A nanobody against a PilZ domain-containing protein

A tryptophan on a strand of the target, close to glycines and a valine, gives this site its character: a broad aromatic ring beside very small neighbors. The target is a PilZ domain-containing protein from Zetaproteobacteria, and the binder is a nanobody, numbered sequentially along its chain. All structures and binding effects here are inferred by computation, not observed in experiments.

Target sequence: MSSERRSNGRRALEFPSGSKLSIYSNGHPVNILKVQDISPFGIGLQLDRRLDNGCRISLSYQRGTTAIEVHGTVVWSSVTAAGSDNESAAFRVGIYLQEDQSALNVTLFNAITAG

Starting nanobody: QVQLVESGGGLVQAGGSLRLSCAVSGRTSSIYDMGWFRQAPGKEREFVAGIDWSDGTTYVADSAKGRFTISRDNAKNSVYLQMDSLKPEDTALYYCAAIEYYMTDFRRHPKFYQYWGQGTQVTVSS

Modelled complex:
């Protein structure tokens, strides 16, 4: 069984030292447990709180003097177990990034991926 | 640009078969995945089947599992949907679509497909 398809279409996530990614819903921060993957069109996250489909969010990336803010909408969500021994709910979300900010979306994508 | 043109729709009796085709042209090297969606009147567009353009792995919606098969012909730059054991509830406008950027678990969501065909009508009579 081959699993290599994903490596060709997905760049590795790389968070440089001193970088921080945050997500906000209605101006309130939500804790990111894991960044699953990203593209210029969307981002997959695991969160500690549920966000409903249609929920608008902002993503804030900071590293040194670099600051990138993009906006998006939750297009799917599901509940999954955390990847640790302790049972703690993890809420997976898929976010569609707002199209009218495509240059910023690409900049964010490049800032947190290797390659 | 990528262009997608569906064909093969039509009227068929319940229990019958159809094969839909999607001709893919333009900058096909940018395609990561292909998929088929359908939309019945008054309903939202729903995922039917998908295929990884590079390695040929296929994915089929539960409602079509065991009845529909997606395949491709790289020489013709074409994707096919073989539909067997058709039911009246399969009646819909069927669309071919393509993803340029793969993301985990986004295949079933039409907003993540960058290219769409015009659709081909499938009507299944009882």

At the outset, the binder's CDR3 loop makes most of the contacts. Its D105, F106 and H109 surround that tryptophan, the target's W76. Each round applies substitutions to the running best, initially the starting nanobody, and is judged against it.

Round 1. What does Y32F + Y101N do?

Prediction: The variant is expected to be a much weaker binder. Y32 in CDR1 rests against the target's G9, and Y101 in CDR3 covers its S39, P40 and F41. The variant cannot be placed reliably, but losing the ring at 101 plausibly costs more than losing a hydroxyl at 32.

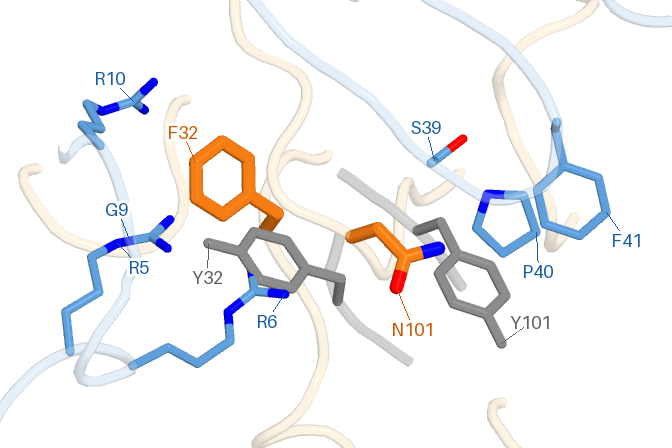
Y32F + Y101N near the target's G9, S39, P40 and F41, with old side chains gray, new ones orange and target residues blue. Dashes in these pictures mark polar contacts in a single prediction; the text counts only contacts that most of the models share.

Round 2. How does M103F + R107G fare?

Prediction: The calculation disfavors it. In CDR3, M103 lies along the target's D37, I38, S39, G42 and I43, while R107 has no lasting partner. The new contacts are uncertain. A rigid ring may fit poorly where methionine bends, or glycine may loosen the loop.

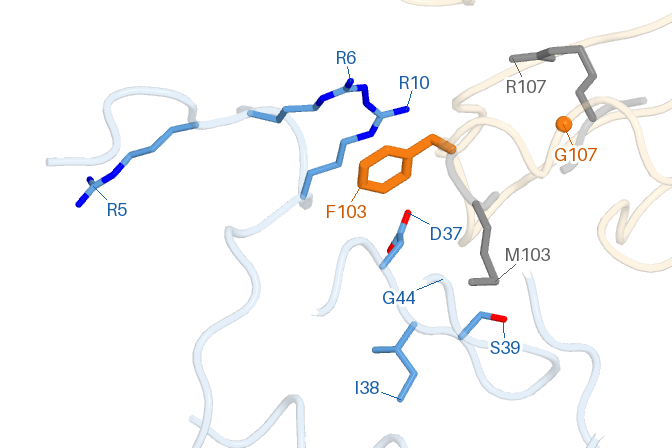
M103F + R107G with the target's D37, I38 and S39.

Round 3. What follows from S54Y + F112Y?

Prediction: Much weaker binding is expected. S54 in CDR2 only grazes the target's R5, whereas F112 in CDR3 sits against its V75 and Y96. A hydroxyl could be awkward in that nonpolar contact, though without a dependable model the bulkier residue at 54 is also a suspect.

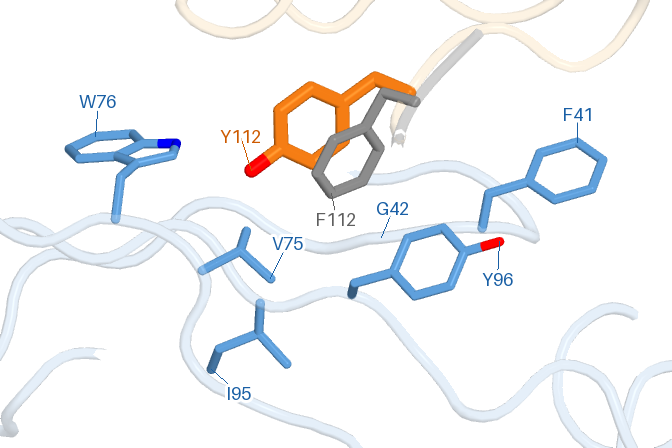
F112Y beside the target's V75, W76 and Y96.

Round 4. And R107Y + F112L?

Prediction: This pair is disfavored by the calculation, and its placement is unresolved. R107 has no regular contact to lose. Leucine keeps position 112 hydrophobic, but may not replace the flat ring against the target's V75 and Y96.

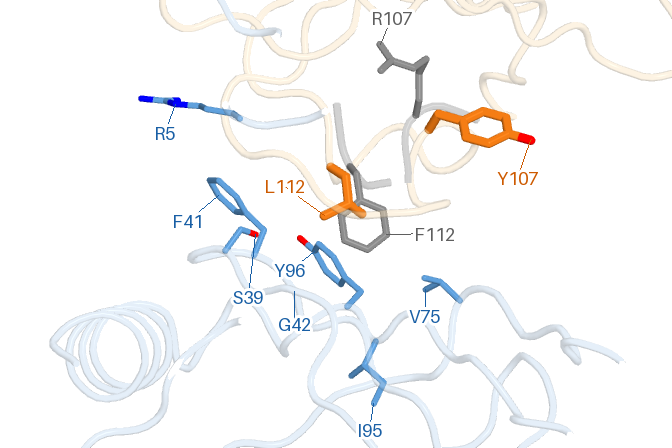
F112L + R107Y with the target's R5, V75 and Y96.

Round 5. What happens with Y102F + H109N?

Prediction: A weaker binder is expected. Both sites are in CDR3, where Y102 brushes the target's R5, R6 and G9, and H109 leans on its W76. The variant loses a hydroxyl and a ring, and no trustworthy complex emerges to show which matters.

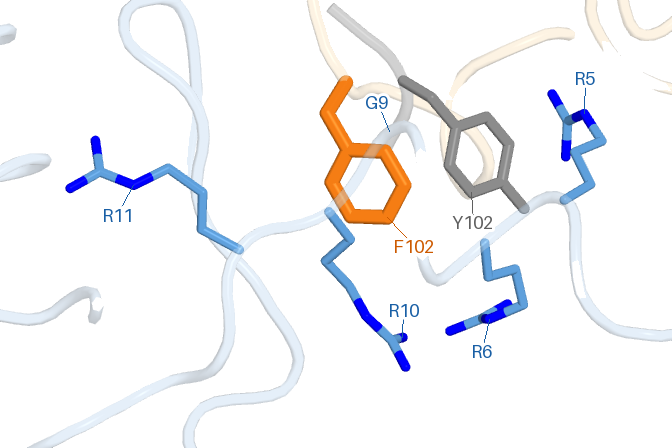
Y102F, overlaid on the earlier design's pose, near the target's R5, R6 and G9.

Round 6. Where does D33T + Y101H + R107L lead?

Prediction: The calculation strongly disfavors it. Neither D33 in CDR1 nor R107 holds the target steadily, so Y101 is the only established contact altered. Histidine, smaller and more polar, may cover the target's P40 and F41 less well, although the variant's geometry is uncertain.

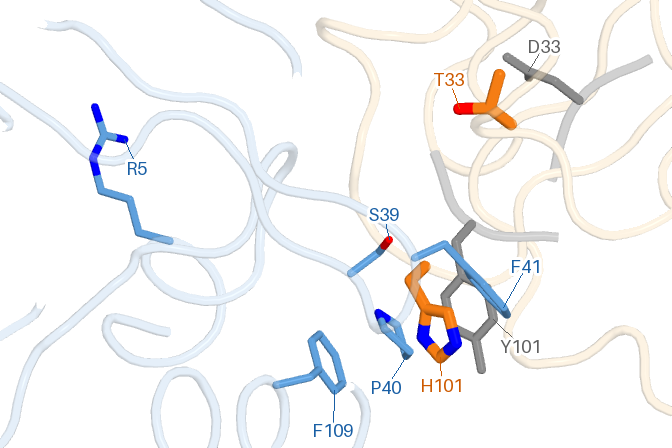
Y101H + D33T with the target's S39, P40 and F41.

Round 7. How about Y32F + F112N?

Prediction: The result is expected to be a far weaker binder, with no reliable binding position. Y32, next to the target's G9, sheds only its hydroxyl. The more drastic change puts a small amide where a ring meets the target's V75 and Y96, probably sacrificing nonpolar contact.

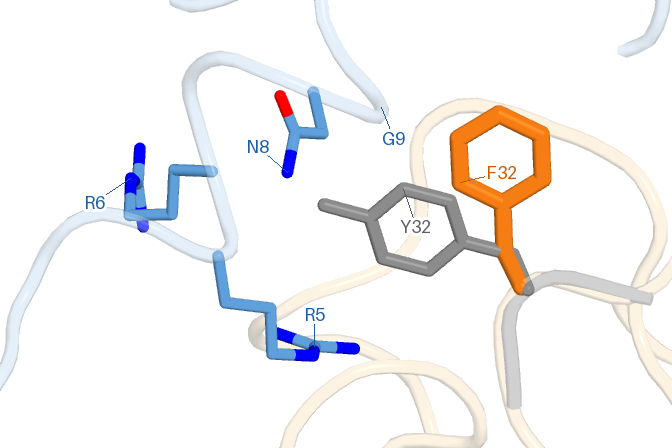
Y32F, overlaid on the earlier design's pose, beside the target's N8 and G9.

Round 8. What comes of Y32R + D52S?

Prediction: It is disfavored by the calculation. Y32 touches the target's G9, and D52 in CDR2 skims its R5. The new arrangement is unclear, but adding a positive charge and removing a negative one seems ill suited to this arginine-rich target loop.

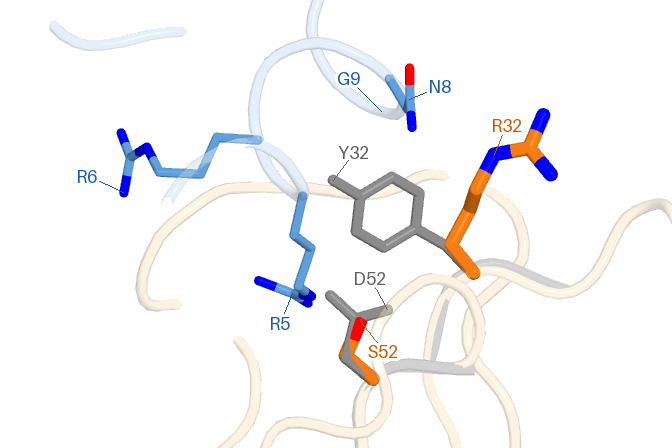
Y32R + D52S, overlaid on the earlier design's pose, near the target's R5, R6 and G9.

Round 9. What is the effect of Y101Q + F106T?

Prediction: Binding is expected to be much weaker. CDR3 gives up the ring over the target's S39, P40 and F41, along with the ring against its I43, G44, W76 and G94. No convincing complex forms in the model. Position 101 recurs among the large setbacks, suggesting that tyrosine matters there.

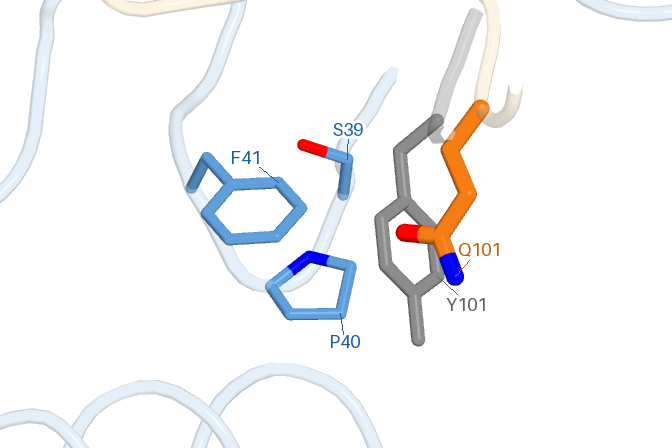
Y101Q beside the target's S39, P40 and F41.

Round 10. How does Y102Q + M103L compare?

Prediction: This variant is expected to be a much stronger binder, and it becomes the running best. Where Y102 only brushed the target, Q102 lies against the target's R10 and hydrogen-bonds to the backbone of R11. L103 keeps only S39 from methionine's stretch of target contacts.

The nanobody also settles differently. Its Y32 gains a backbone hydrogen bond with the target's R10, and its D33 and D52 form salt bridges to that arginine. This polar network probably explains the gain, though neither substitution is tested alone.

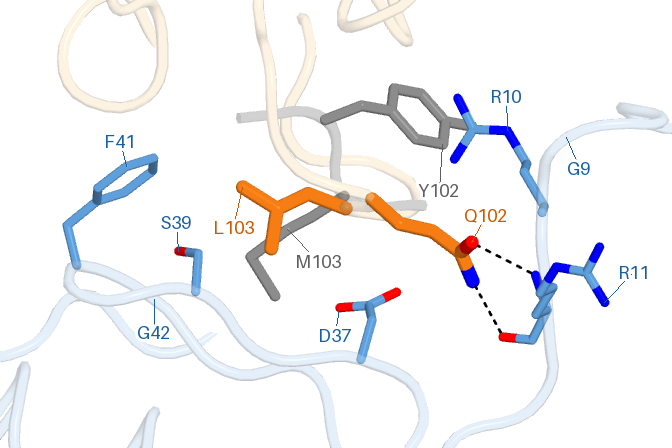
M103L + Y102Q with the target's R10, R11 and S39.

Round 11. What does F106N + R108F + K111N bring?

Prediction: The calculation favors it, and all three CDR3 substitutions are carried forward. N106 exchanges phenylalanine's nonpolar contacts for hydrogen bonds to the target's D37 and W76, including a backbone bond with D37. N111 touches the target's V75 as well as the Y96 that lysine reached. Position 108 has no steady partner before or after.

As the binder repositions, its T104 and D105 gain backbone-mediated bonds with the target's Q36 and D37, respectively. The binder's L103 leaves S39, D105 loses a backbone bond with W76, and F112 leaves F41. The new hydrogen bonding may outweigh these losses, but the credit is shared.

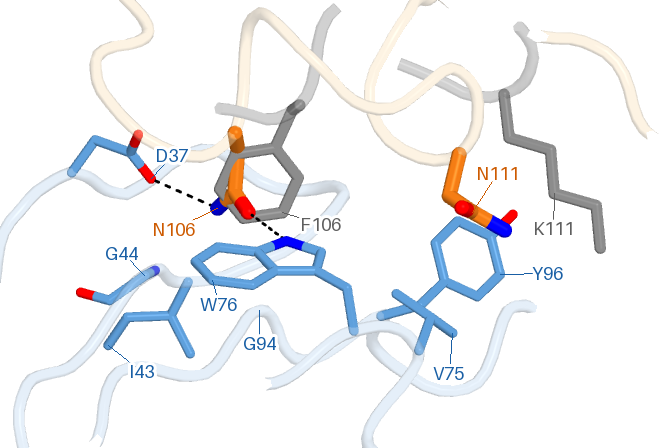
F106N + K111N with the target's D37, V75, W76 and Y96.

Round 12. What happens on making I99G + Q114K?

Prediction: A far weaker binder is expected. I99 and Q114, at opposite ends of CDR3, both touch the target's F41. The variant has no dependable placement. Glycine removes a hydrophobic side chain and may also make the base of the loop too flexible.

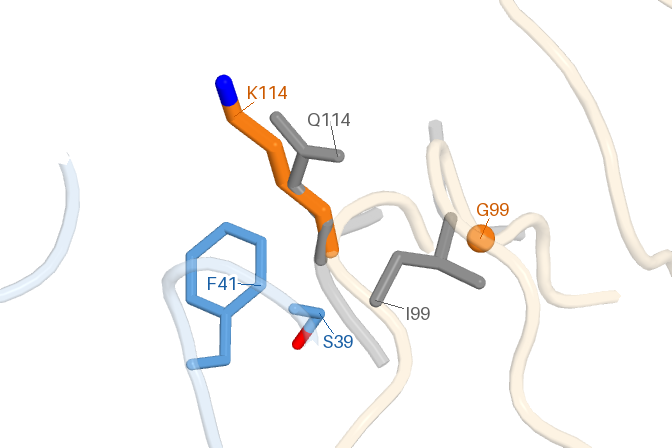
Q114K + I99G near the target's S39 and F41.

Round 13. How does S54D + T104S + F112M turn out?

Prediction: It is heavily disfavored by the calculation, and its contacts cannot be assigned. S54 has no lasting partner, but T104 hydrogen-bonds with the target's Q36 and D37, and F112 now spans its G42, V75, W76, G94, I95 and Y96. Methionine may fill that space poorly, and serine lacks a methyl that could brace the loop.

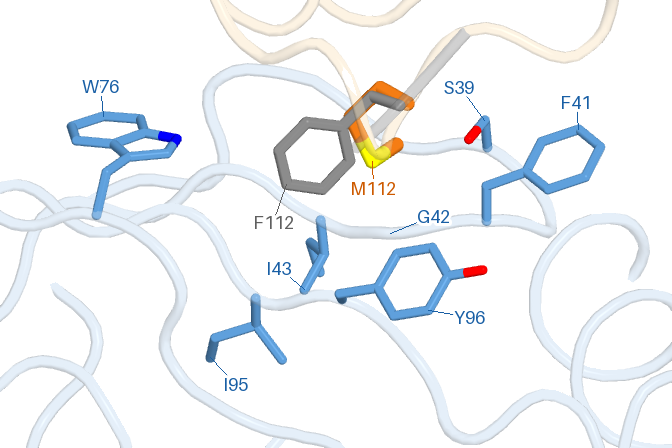
F112M, overlaid on the earlier design's pose, near the target's G42, W76, I95 and Y96.

Round 14. What about M34V + Q114K?

Prediction: The variant is expected to be a stronger binder and takes over as the running best. Position 34 in CDR1 stays out of steady contact, and K114 touches the target's F41 as glutamine did. The binder's L103 picks up the target's D37, while F112 loses W76. These small changes do not explain the gain, but they come with Q114K present, making I99G the likelier culprit in round 12.

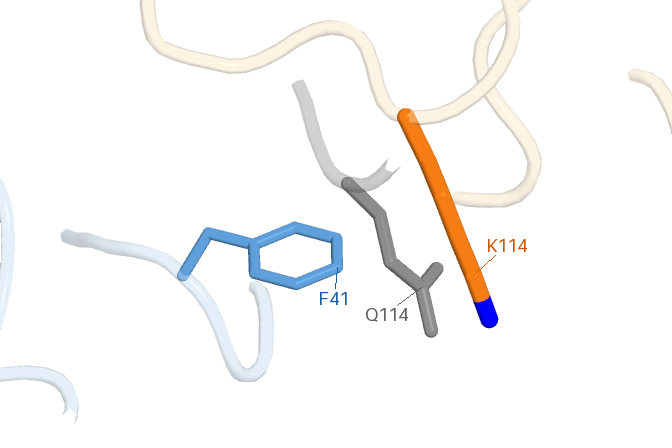
Q114K beside the target's F41.

Round 15. What results from W53E + S54Y + Q102Y?

Prediction: The calculation disfavors this set. In CDR2, position 53 remains without a regular partner, while Y54 reaches the target's S2 and R5. Y102 still touches the target's R10 but loses R11 and its backbone hydrogen bond.

The binder's Y32 and D33 also lose their hydrogen bond and salt bridge with R10. The new contacts, and relief of a like-charge encounter between the binder's R107 and R10, apparently do not compensate.

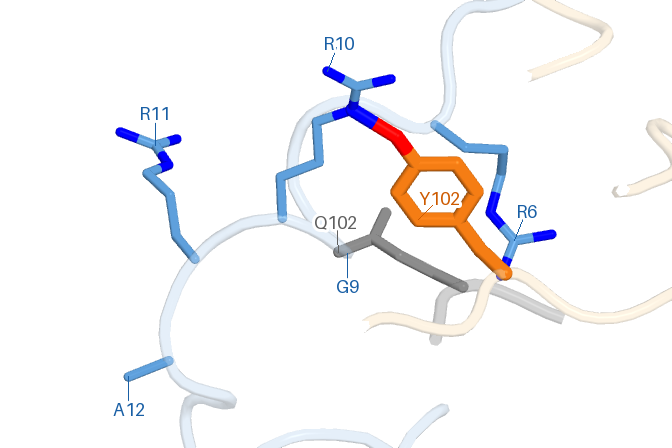
Q102Y with the target's R10, R11 and A12.

Round 16. How does L103Y + T104S perform?

Prediction: Much weaker binding is expected. L103 rests on the target's D37, and T104 hydrogen-bonds with its Q36 and D37. The variant cannot be positioned with confidence. A ring at 103 echoes round 2 and serine at 104 echoes round 13, so either could be disturbing this strand contact.

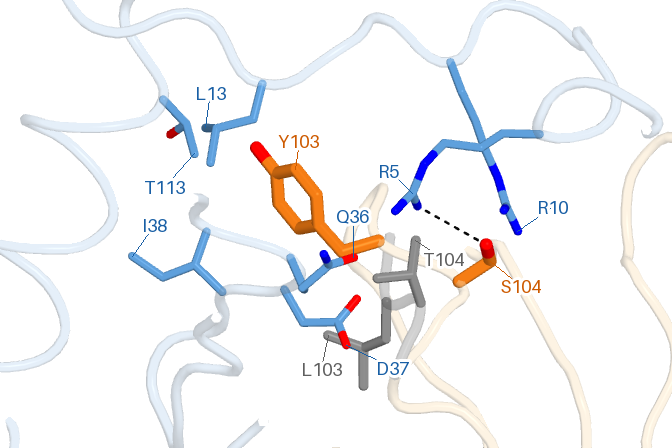
L103Y + T104S near the target's Q36, D37 and I38.

Round 17. What does Q102V + K114L do?

Prediction: The pair is strongly disfavored by the calculation. Valine has no polar side chain to replace Q102's bond to the target's R11 backbone, and leucine removes the charge beside its F41. Losing the bond is a plausible cause, though no reliable model confirms it.

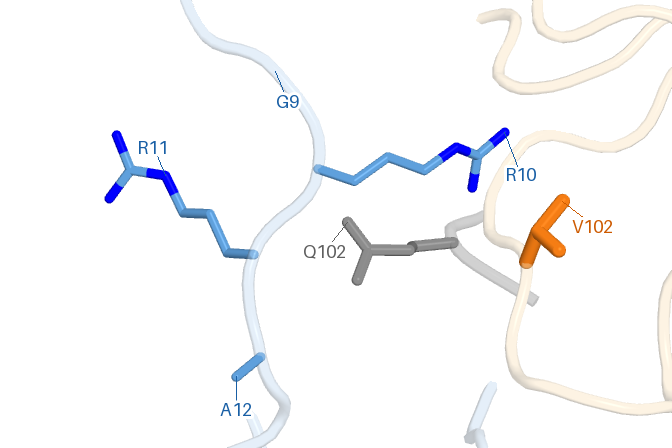
Q102V, overlaid on the earlier design's pose, near the target's R10 and R11.

The best design overall comes from round 14 and carries M34V + Y102Q + M103L + F106N + R108F + K111N + Q114K. It is expected to be a much stronger binder than the starting nanobody, and its interface is modelled with confidence.

Final nanobody: QVQLVESGGGLVQAGGSLRLSCAVSGRTSSIYDVGWFRQAPGKEREFVAGIDWSDGTTYVADSAKGRFTISRDNAKNSVYLQMDSLKPEDTALYYCAAIEYQLTDNRFHPNFYKYWGQGTQVTVSS

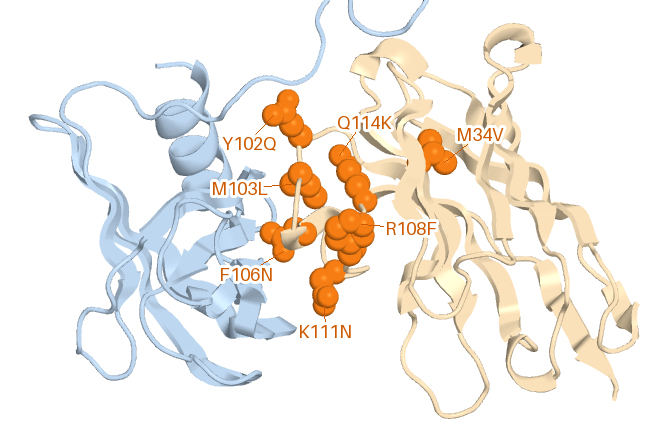
The whole final complex, with the target pale blue, the binder pale orange and side chains that differ from the start as orange spheres.

What does this target want from a binder? The predictions favor a polar grip on the target's R10 and R11, with acidic residues at binder positions 33 and 52, tyrosine at 32 and glutamine at 102. Along the target's Q36 and D37, they favor leucine at 103 followed by the hydrogen-bonding T104, D105 and N106. D105 also forms a salt bridge with the target's R92, and D105, N106 and H109 meet its W76.

The predictions also favor keeping two binder rings: Y101 against the target's S39, P40 and F109, and F112 against its F41, G42, V75, G94, I95 and Y96. Changes to avoid include replacing either ring, putting a ring at 103, serine at 104 or glycine at 99, and giving up glutamine at 102. Every substitution is tested alongside others, so these preferences are inferred from patterns across rounds.